Scientist: A phenylalanine juts from a helix at this site on the target, mitochondrial 5-demethoxyubiquinone hydroxylase from Endopterygota, and a 69-residue minibinder lies across it.

The target sequence is: MNGMLRRGLSRPEPRLLSKRYLSSATGGGSAGTTEGGSSETTPLRPRPNALTDEIIRVDHAGELGADRIYAGQMAILGNGPLGKTIGHMWEQEKEHRKQFEQLIQQHRVRPTIMTPIWNVAGFVLGAGTALMGEKAAMACTVAVETVIVEHYNDQLRQIMEAPNPDKELLATITKFRDEEQEHHDTGIDHGAEQAPFYQAMTEVIKFGCKTAIAISKKI

The starting binder is: QMSPEEWLKQFLRENGVSDEDYEKAREDPLLGVAAFKEIMKKAFEEGDFDKLGKVPRAIGIFFYLLQQQ

Predicted structure:
Amino acid sequence: MNGMLRRGLSRPEPRLLSKRYLSSATGGGSAGTTEGGSSETTPLRPRPNALTDEIIRVDHAGELGADRIYAGQMAILGNGPLGKTIGHMWEQEKEHRKQFEQLIQQHRVRPTIMTPIWNVAGFVLGAGTALMGEKAAMACTVAVETVIVEHYNDQLRQIMEAPNPDKELLATITKFRDEEQEHHDTGIDHGAEQAPFYQAMTEVIKFGCKTAIAISKKI
Amino acid sequence: QMSPEEWLKQFLRENGVSDEDYEKAREDPLLGVAAFKEIMKKAFEEGDFDKLGKVPRAIGIFFYLLQQQ
Repeated sequence: MNGMLRRGLSRPEPRLLSKRYLSSATGGGSAGTTEGGSSETTPLRPRPNALTDEIIRVDHAGELGADRIYAGQMAILGNGPLGKTIGHMWEQEKEHRKQFEQLIQQHRVRPTIMTPIWNVAGFVLGAGTALMGEKAAMACTVAVETVIVEHYNDQLRQIMEAPNPDKELLATITKFRDEEQEHHDTGIDHGAEQAPFYQAMTEVIKFGCKTAIAISKKI
Repeated sequence: QMSPEEWLKQFLRENGVSDEDYEKAREDPLLGVAAFKEIMKKAFEEGDFDKLGKVPRAIGIFFYLLQQQ
């Protein structure tokens, strides 16, 4: 395991200003060290790291988008046969989003400026595909989760190739990737591939998701 | 008040897709997919993030209308 990490990490070129922290509140009750004569070898929050900051920013945006997609689907299909299934997936995405919001606070990462737009775009996509029927909503889920699983796998490789991989982040992203794979498989099980225009619809949704990820990496 | 189709056609015109090309996309959805990919690509290259935020609505309306025909 240790020496088997693949090289291939290509850090996106940072905008040179990604190191800036915006802190609205510092660590809660842990005073830690203001006047201590002792050395602070364990910071109250993780040290700045451009890769980690990008991962947290992008994944927060992705989990926000997924949350809003499921919210849109629930608005249309919540009282139907898939309501419990979509509701379960939505509750998991809410937890994912919450954990990345905590990571944003811990690492003092600026959320993407696109948050208001992803909020609306996700809801519109989720509700729009759900208006086409249950199979179309599941096709949307399958398309989105395919991109998210691939994205998380890429990040896991990047973290594992780092000289000192962040074990907590690794565990978090692994768990979330596995849950997103389950959402993907659930969509397939509920007829996603039999949706009208499945190939065309999933192709354009995947392209849109990849574009949104690329934007969220940069701003 | 603009109907969803009128809104979609106006959005497409603003992005270089004529009503004639829209009607072709209604008959061959892969033409519509290609148009949306190009719109997203240009908006990304130009930094037009408001346009990018409108794309999901445009896609949703397009496929909804395809289903109704």

What are we judging the swaps on?

Colleague: Every structure and outcome here is a computed prediction, and none is an experimental measurement. That phenylalanine is the target's F207, and the binder faces the site with its third and fourth helices. Each trial is built on, and compared with, the best design so far, the current lead.

Scientist: What happens with F49D, in the binder's fourth helix?

Colleague: It is expected to reduce affinity sharply. F49 rests against the target's M114, I215 and I219, whereas the aspartate variant has no reliable placement on the target. A charge probably sits poorly among those hydrophobic side chains. The starting design remains the current lead.

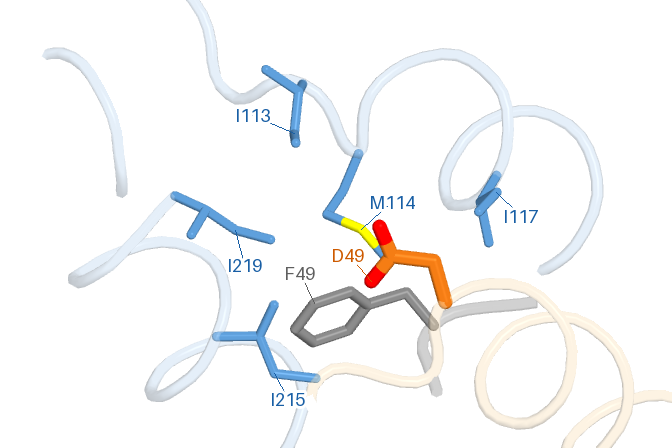
F49D laid onto the earlier pose, with the old side chain gray, the new one orange, and target residues including M114, I215 and I219 blue. Here and below, any dashes link polar atoms that lie close in one sampled model; the text goes by what most predictions agree on, which may be fewer bonds.

Scientist: And K37Y, in the third helix?

Colleague: The modelled interaction gets much weaker. K37 forms a salt bridge with the target's E203 and lies against F207. Tyrosine is bulkier and has no positive charge, which may explain why the binder's position becomes uncertain. Lysine stays.

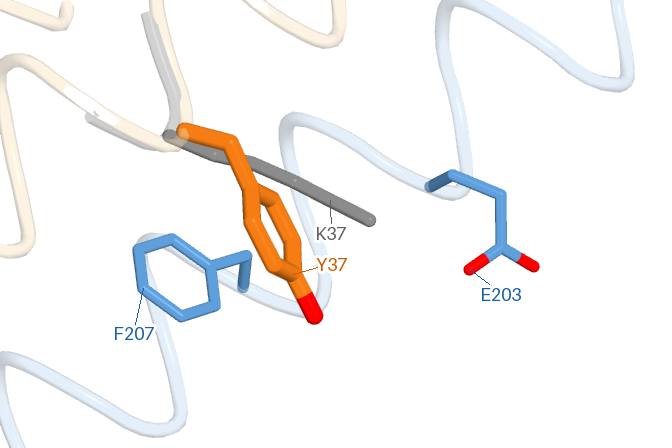
K37Y beside target residues E203 and F207.

Scientist: What about M40A, a turn further along?

Colleague: That swap is predicted to boost binding and joins the current lead. M40 touches the target's F207 and G208, while alanine keeps only F207. The binder's F44 also loses the target's A214, and its F49 loses M114 and I215. Lost contacts don't explain a gain, though a smaller side chain may accommodate the F207 ring more easily.

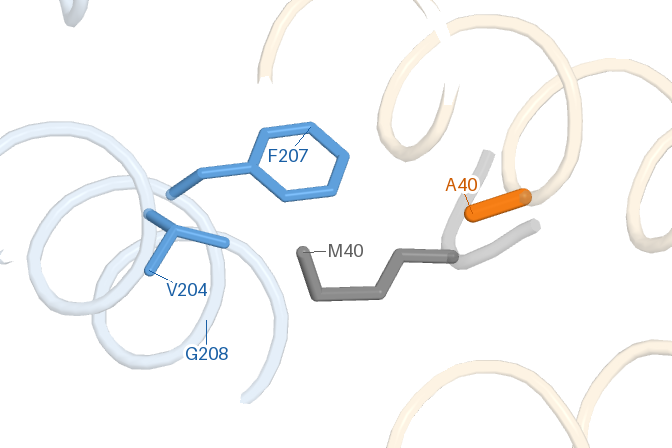
M40A with target residues V204, F207 and G208.

Scientist: How does P29W fare?

Colleague: It is predicted to destabilize the complex severely, so it is dropped. P29, early in the third helix, sits against F197 in a target loop. With tryptophan, no dependable arrangement emerges, perhaps because its large rings cannot fit where the compact proline does.

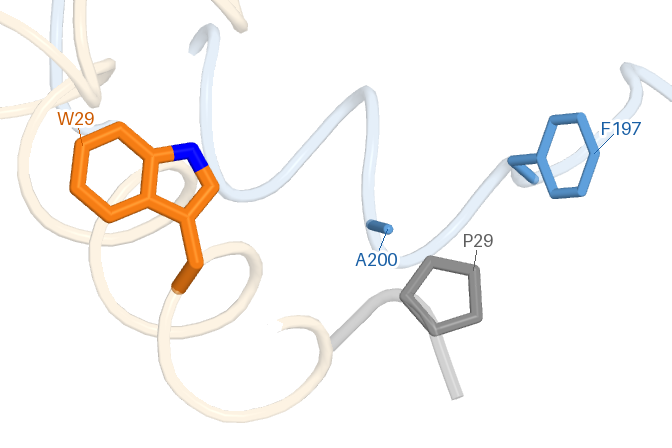
P29W laid onto the earlier pose, near target residues F197 and A200.

Scientist: What does E27K do in the second helix?

Colleague: Predicted binding is essentially unchanged. Neither side chain makes lasting contact with the target, which is probably why reversing the charge matters so little. The current lead keeps E27.

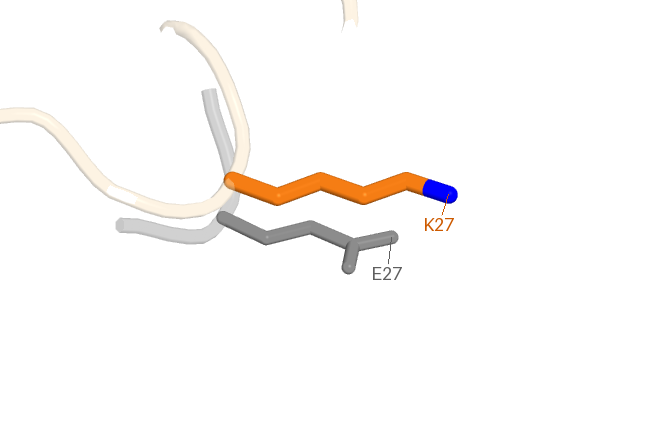
E27K, with no target residue near enough to draw.

Scientist: Suppose V33M and K37Y come together?

Colleague: The pair is expected to reduce affinity greatly, and neither is kept. V33 nestles among the target's A200, E203 and V204, beside the salt bridge from the binder's K37. The variant has no trustworthy docked position. K37Y is already very damaging alone, so this trial cannot tell us what methionine does.

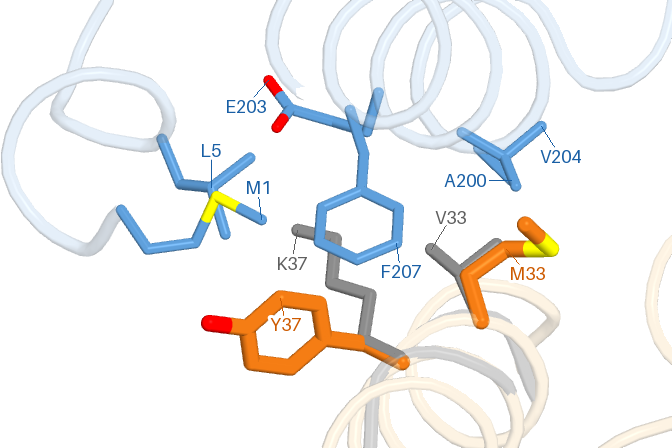
V33M and K37Y laid onto the earlier pose, with target residues including A200, E203, V204 and F207.

Scientist: And K37R?

Colleague: It is predicted to diminish binding steeply. Lysine's contacts with the target's E203 and F207 give way to an uncertain placement. Arginine is also positive, so the shape or reach of the charged group seems to matter too. K37 remains.

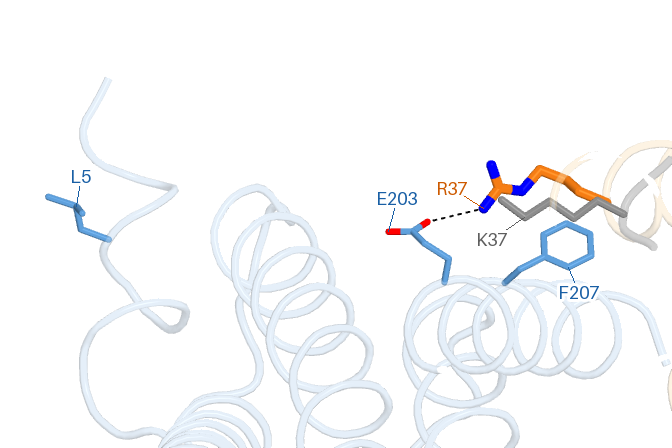
K37R with target residues L5, E203 and F207.

Scientist: What comes of Q67L, near the end of the fourth helix?

Colleague: The modelled interaction gets stronger, and leucine is carried forward. Glutamine touches the target's M132 and hydrogen-bonds to its backbone. Leucine gives up that bond but keeps the contact and adds the target loop residues P196 and F197. Covering this hydrophobic patch plausibly outweighs the lost bond.

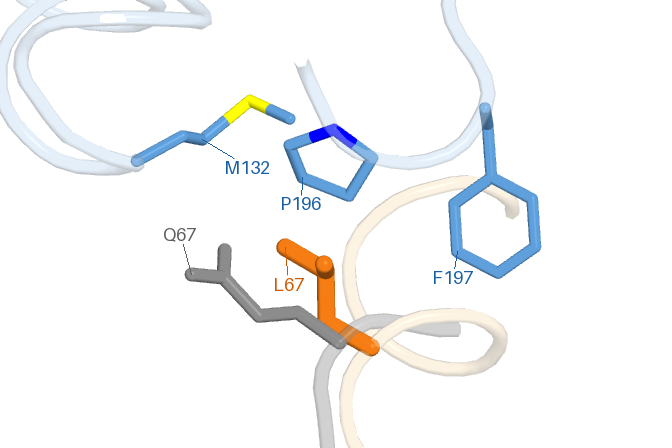
Q67L beside target residues M132, P196 and F197.

Scientist: How about V33Y?

Colleague: This swap is predicted to destabilize the complex badly, so valine stays. V33 fits against A200, E203 and V204 on the target helix, but the tyrosine variant cannot be placed with confidence. There is probably too little room between the helices for its ring.

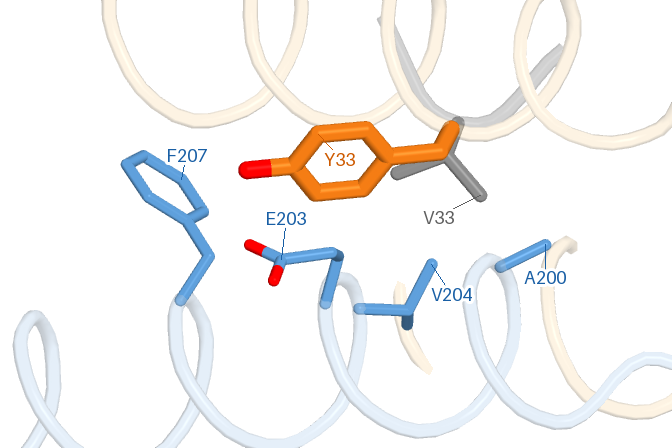
V33Y with target residues A200, E203, V204 and F207.

Scientist: What does K41L do in the third helix?

Colleague: Expected affinity stays about level. Lysine and leucine both lean on the target's F207, so lysine's hydrocarbon stretch may already supply what leucine offers. The current lead is unchanged.

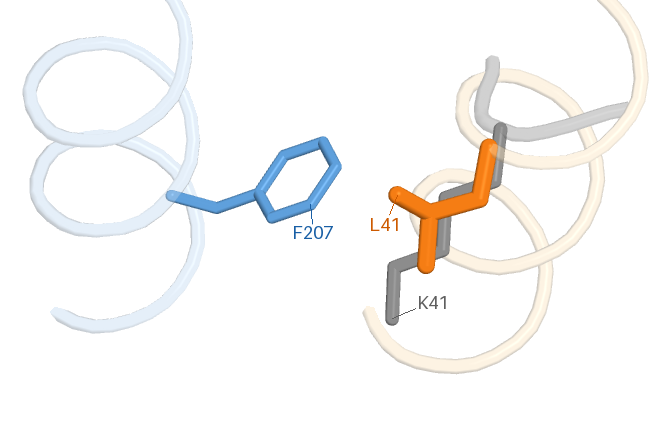
K41L next to target residue F207.

Scientist: And F44I, further along that helix?

Colleague: It is expected to enhance affinity and enters the current lead. Although F44 touches the target in the starting design, it has no persistent contact by this stage. Isoleucine only grazes the target's T211, too little to explain the gain.

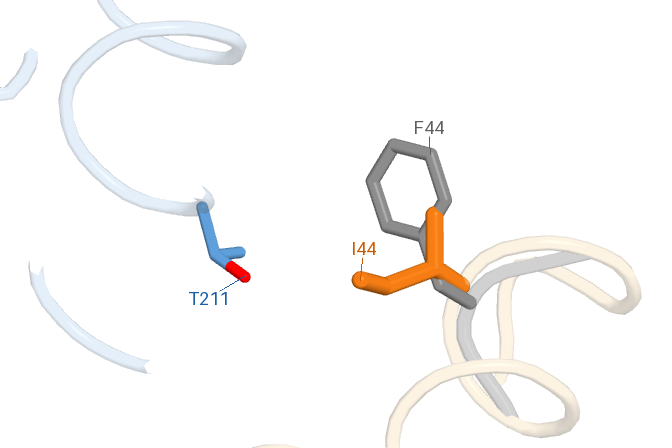
F44I near target residue T211.

Scientist: What happens with L67A?

Colleague: The modelled interaction gets far weaker. Leucine spans the target's M132, P196 and F197, while alanine just brushes F197. A methyl group appears too short to cover the patch, and leucine is retained.

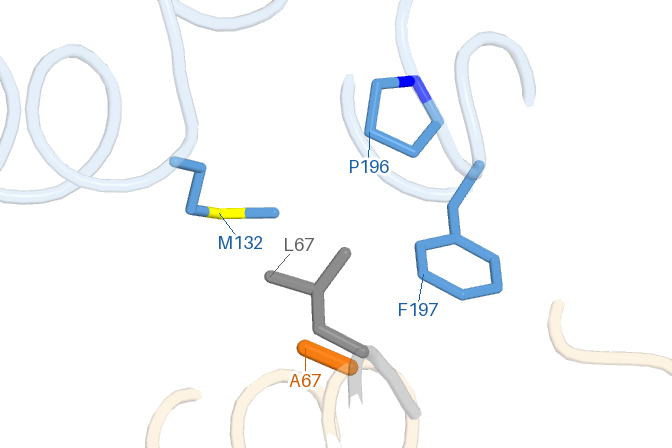
L67A with target residues M132, P196 and F197.

Scientist: How does K37R fare on the current lead?

Colleague: It is predicted to diminish binding, though less drastically than before. Arginine stays against the target's F207 but lacks lysine's salt bridge to E203, a likely reason for the loss. The swap is set aside.

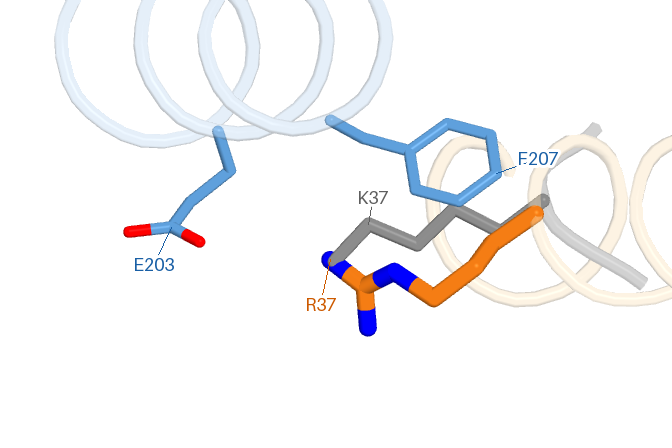
K37R beside target residues E203 and F207.

Scientist: What about K41L together with L67M?

Colleague: Together they are predicted to stabilize the complex, and both are kept. Binder position 41 still meets the target's F207, and position 67 still meets M132, P196 and F197. Flexible methionine may fit that patch more closely, but the contacts don't settle it. K41L alone is neutral on an earlier lead and L67M has no trial of its own, so the credit stays with the pair.

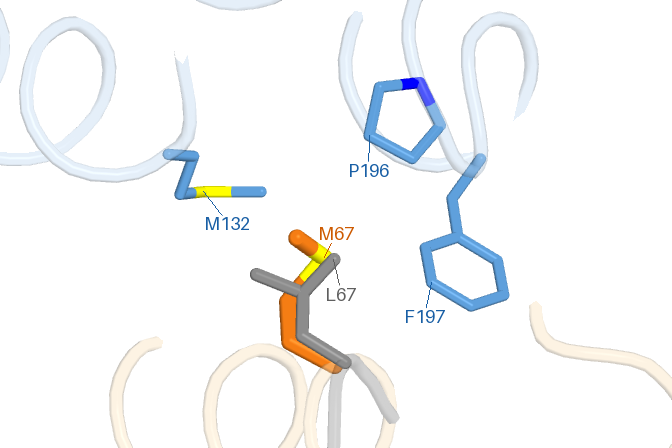
L67M with target residues M132, P196 and F197.

Scientist: And F63I, in the fourth helix?

Colleague: That is expected to reduce affinity by a wide margin. F63 lies on the target's A200, M201 and V204, and with isoleucine the binder finds no convincing position. The shorter, branched side chain probably cannot fill the space the ring occupies. F63 stays.

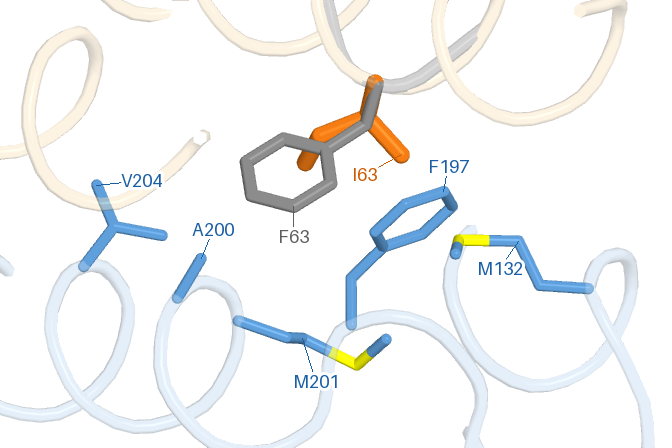
F63I laid onto the earlier pose, among target residues M132, F197, A200, M201 and V204.

Scientist: What does K37E do?

Colleague: The modelled interaction gets weaker, so the current lead keeps lysine. Glutamate still touches the target's F207, but it puts a negative charge near E203, presumably turning attraction into repulsion.

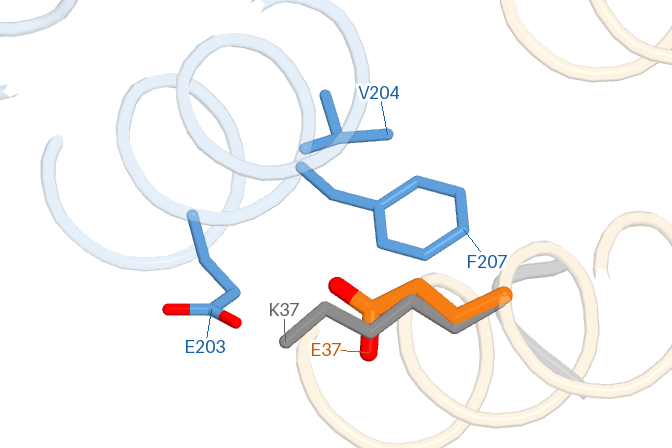
K37E with target residues E203, V204 and F207.

Scientist: How about F63R with L66M?

Colleague: They are predicted to diminish binding heavily, and neither is adopted. F63 covers the target's A200, M201 and V204, and L66 meets its F197, but the variant's placement is unreliable. Burying arginine's charge is a plausible cause, though the trial doesn't separate the swaps.

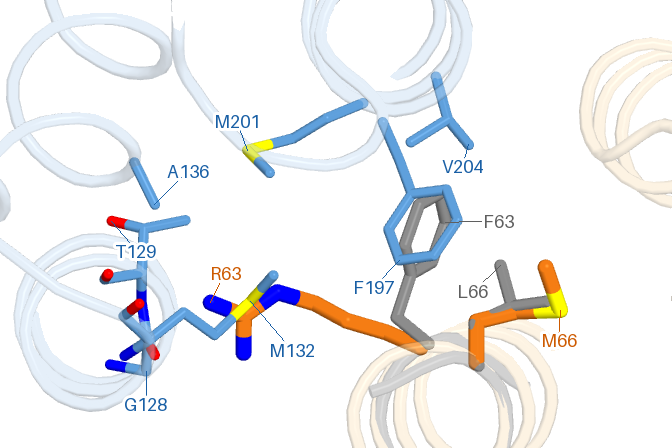
F63R and L66M laid onto the earlier pose, with target residues including M132, F197, M201 and V204.

Scientist: Which design comes out best overall?

Colleague: The one carrying M40A, K41L, F44I and Q67M relative to the start. Its predicted binding is far stronger than the starting design's, and its interface is modelled with confidence.

Its sequence is: QMSPEEWLKQFLRENGVSDEDYEKAREDPLLGVAAFKEIALKAIEEGDFDKLGKVPRAIGIFFYLLMQQ

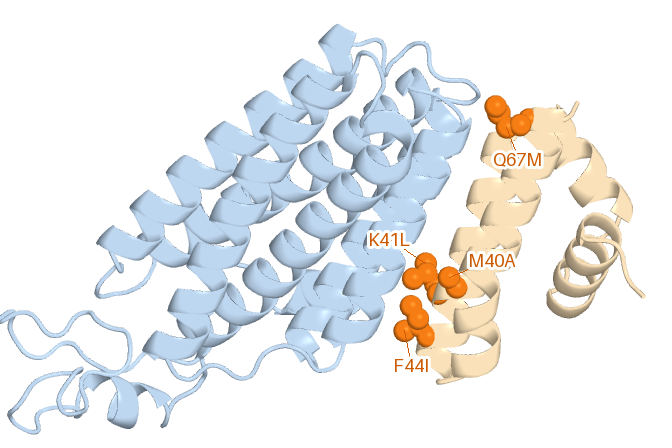
The final complex, with the target pale blue, the binder pale orange, and side chains that differ from the start as orange spheres.

Scientist: So what does this target want from a binder?

Colleague: The predictions favor close hydrophobic packing alongside a well-placed positive charge. On the binder's third helix, that means compact P29 against the target's F197, small V33 against A200, E203 and V204, and K37 pairing with E203. The binder's K37, A40 and L41 flank the target's F207, with alanine preferred over methionine at 40. Isoleucine is favored over phenylalanine at 44, for unclear reasons.

On the fourth helix, they favor aromatic F63 over the target's A200, M201 and V204, and leucine or methionine at 67 to span M132, P196 and F197. The binder's I59 and L66 add packing, though neither is tested alone. The things to avoid in the binder are large rings at 29 or 33, tyrosine, arginine or glutamate at 37, aspartate at 49, losing the ring at 63, and a tiny or polar side chain at 67.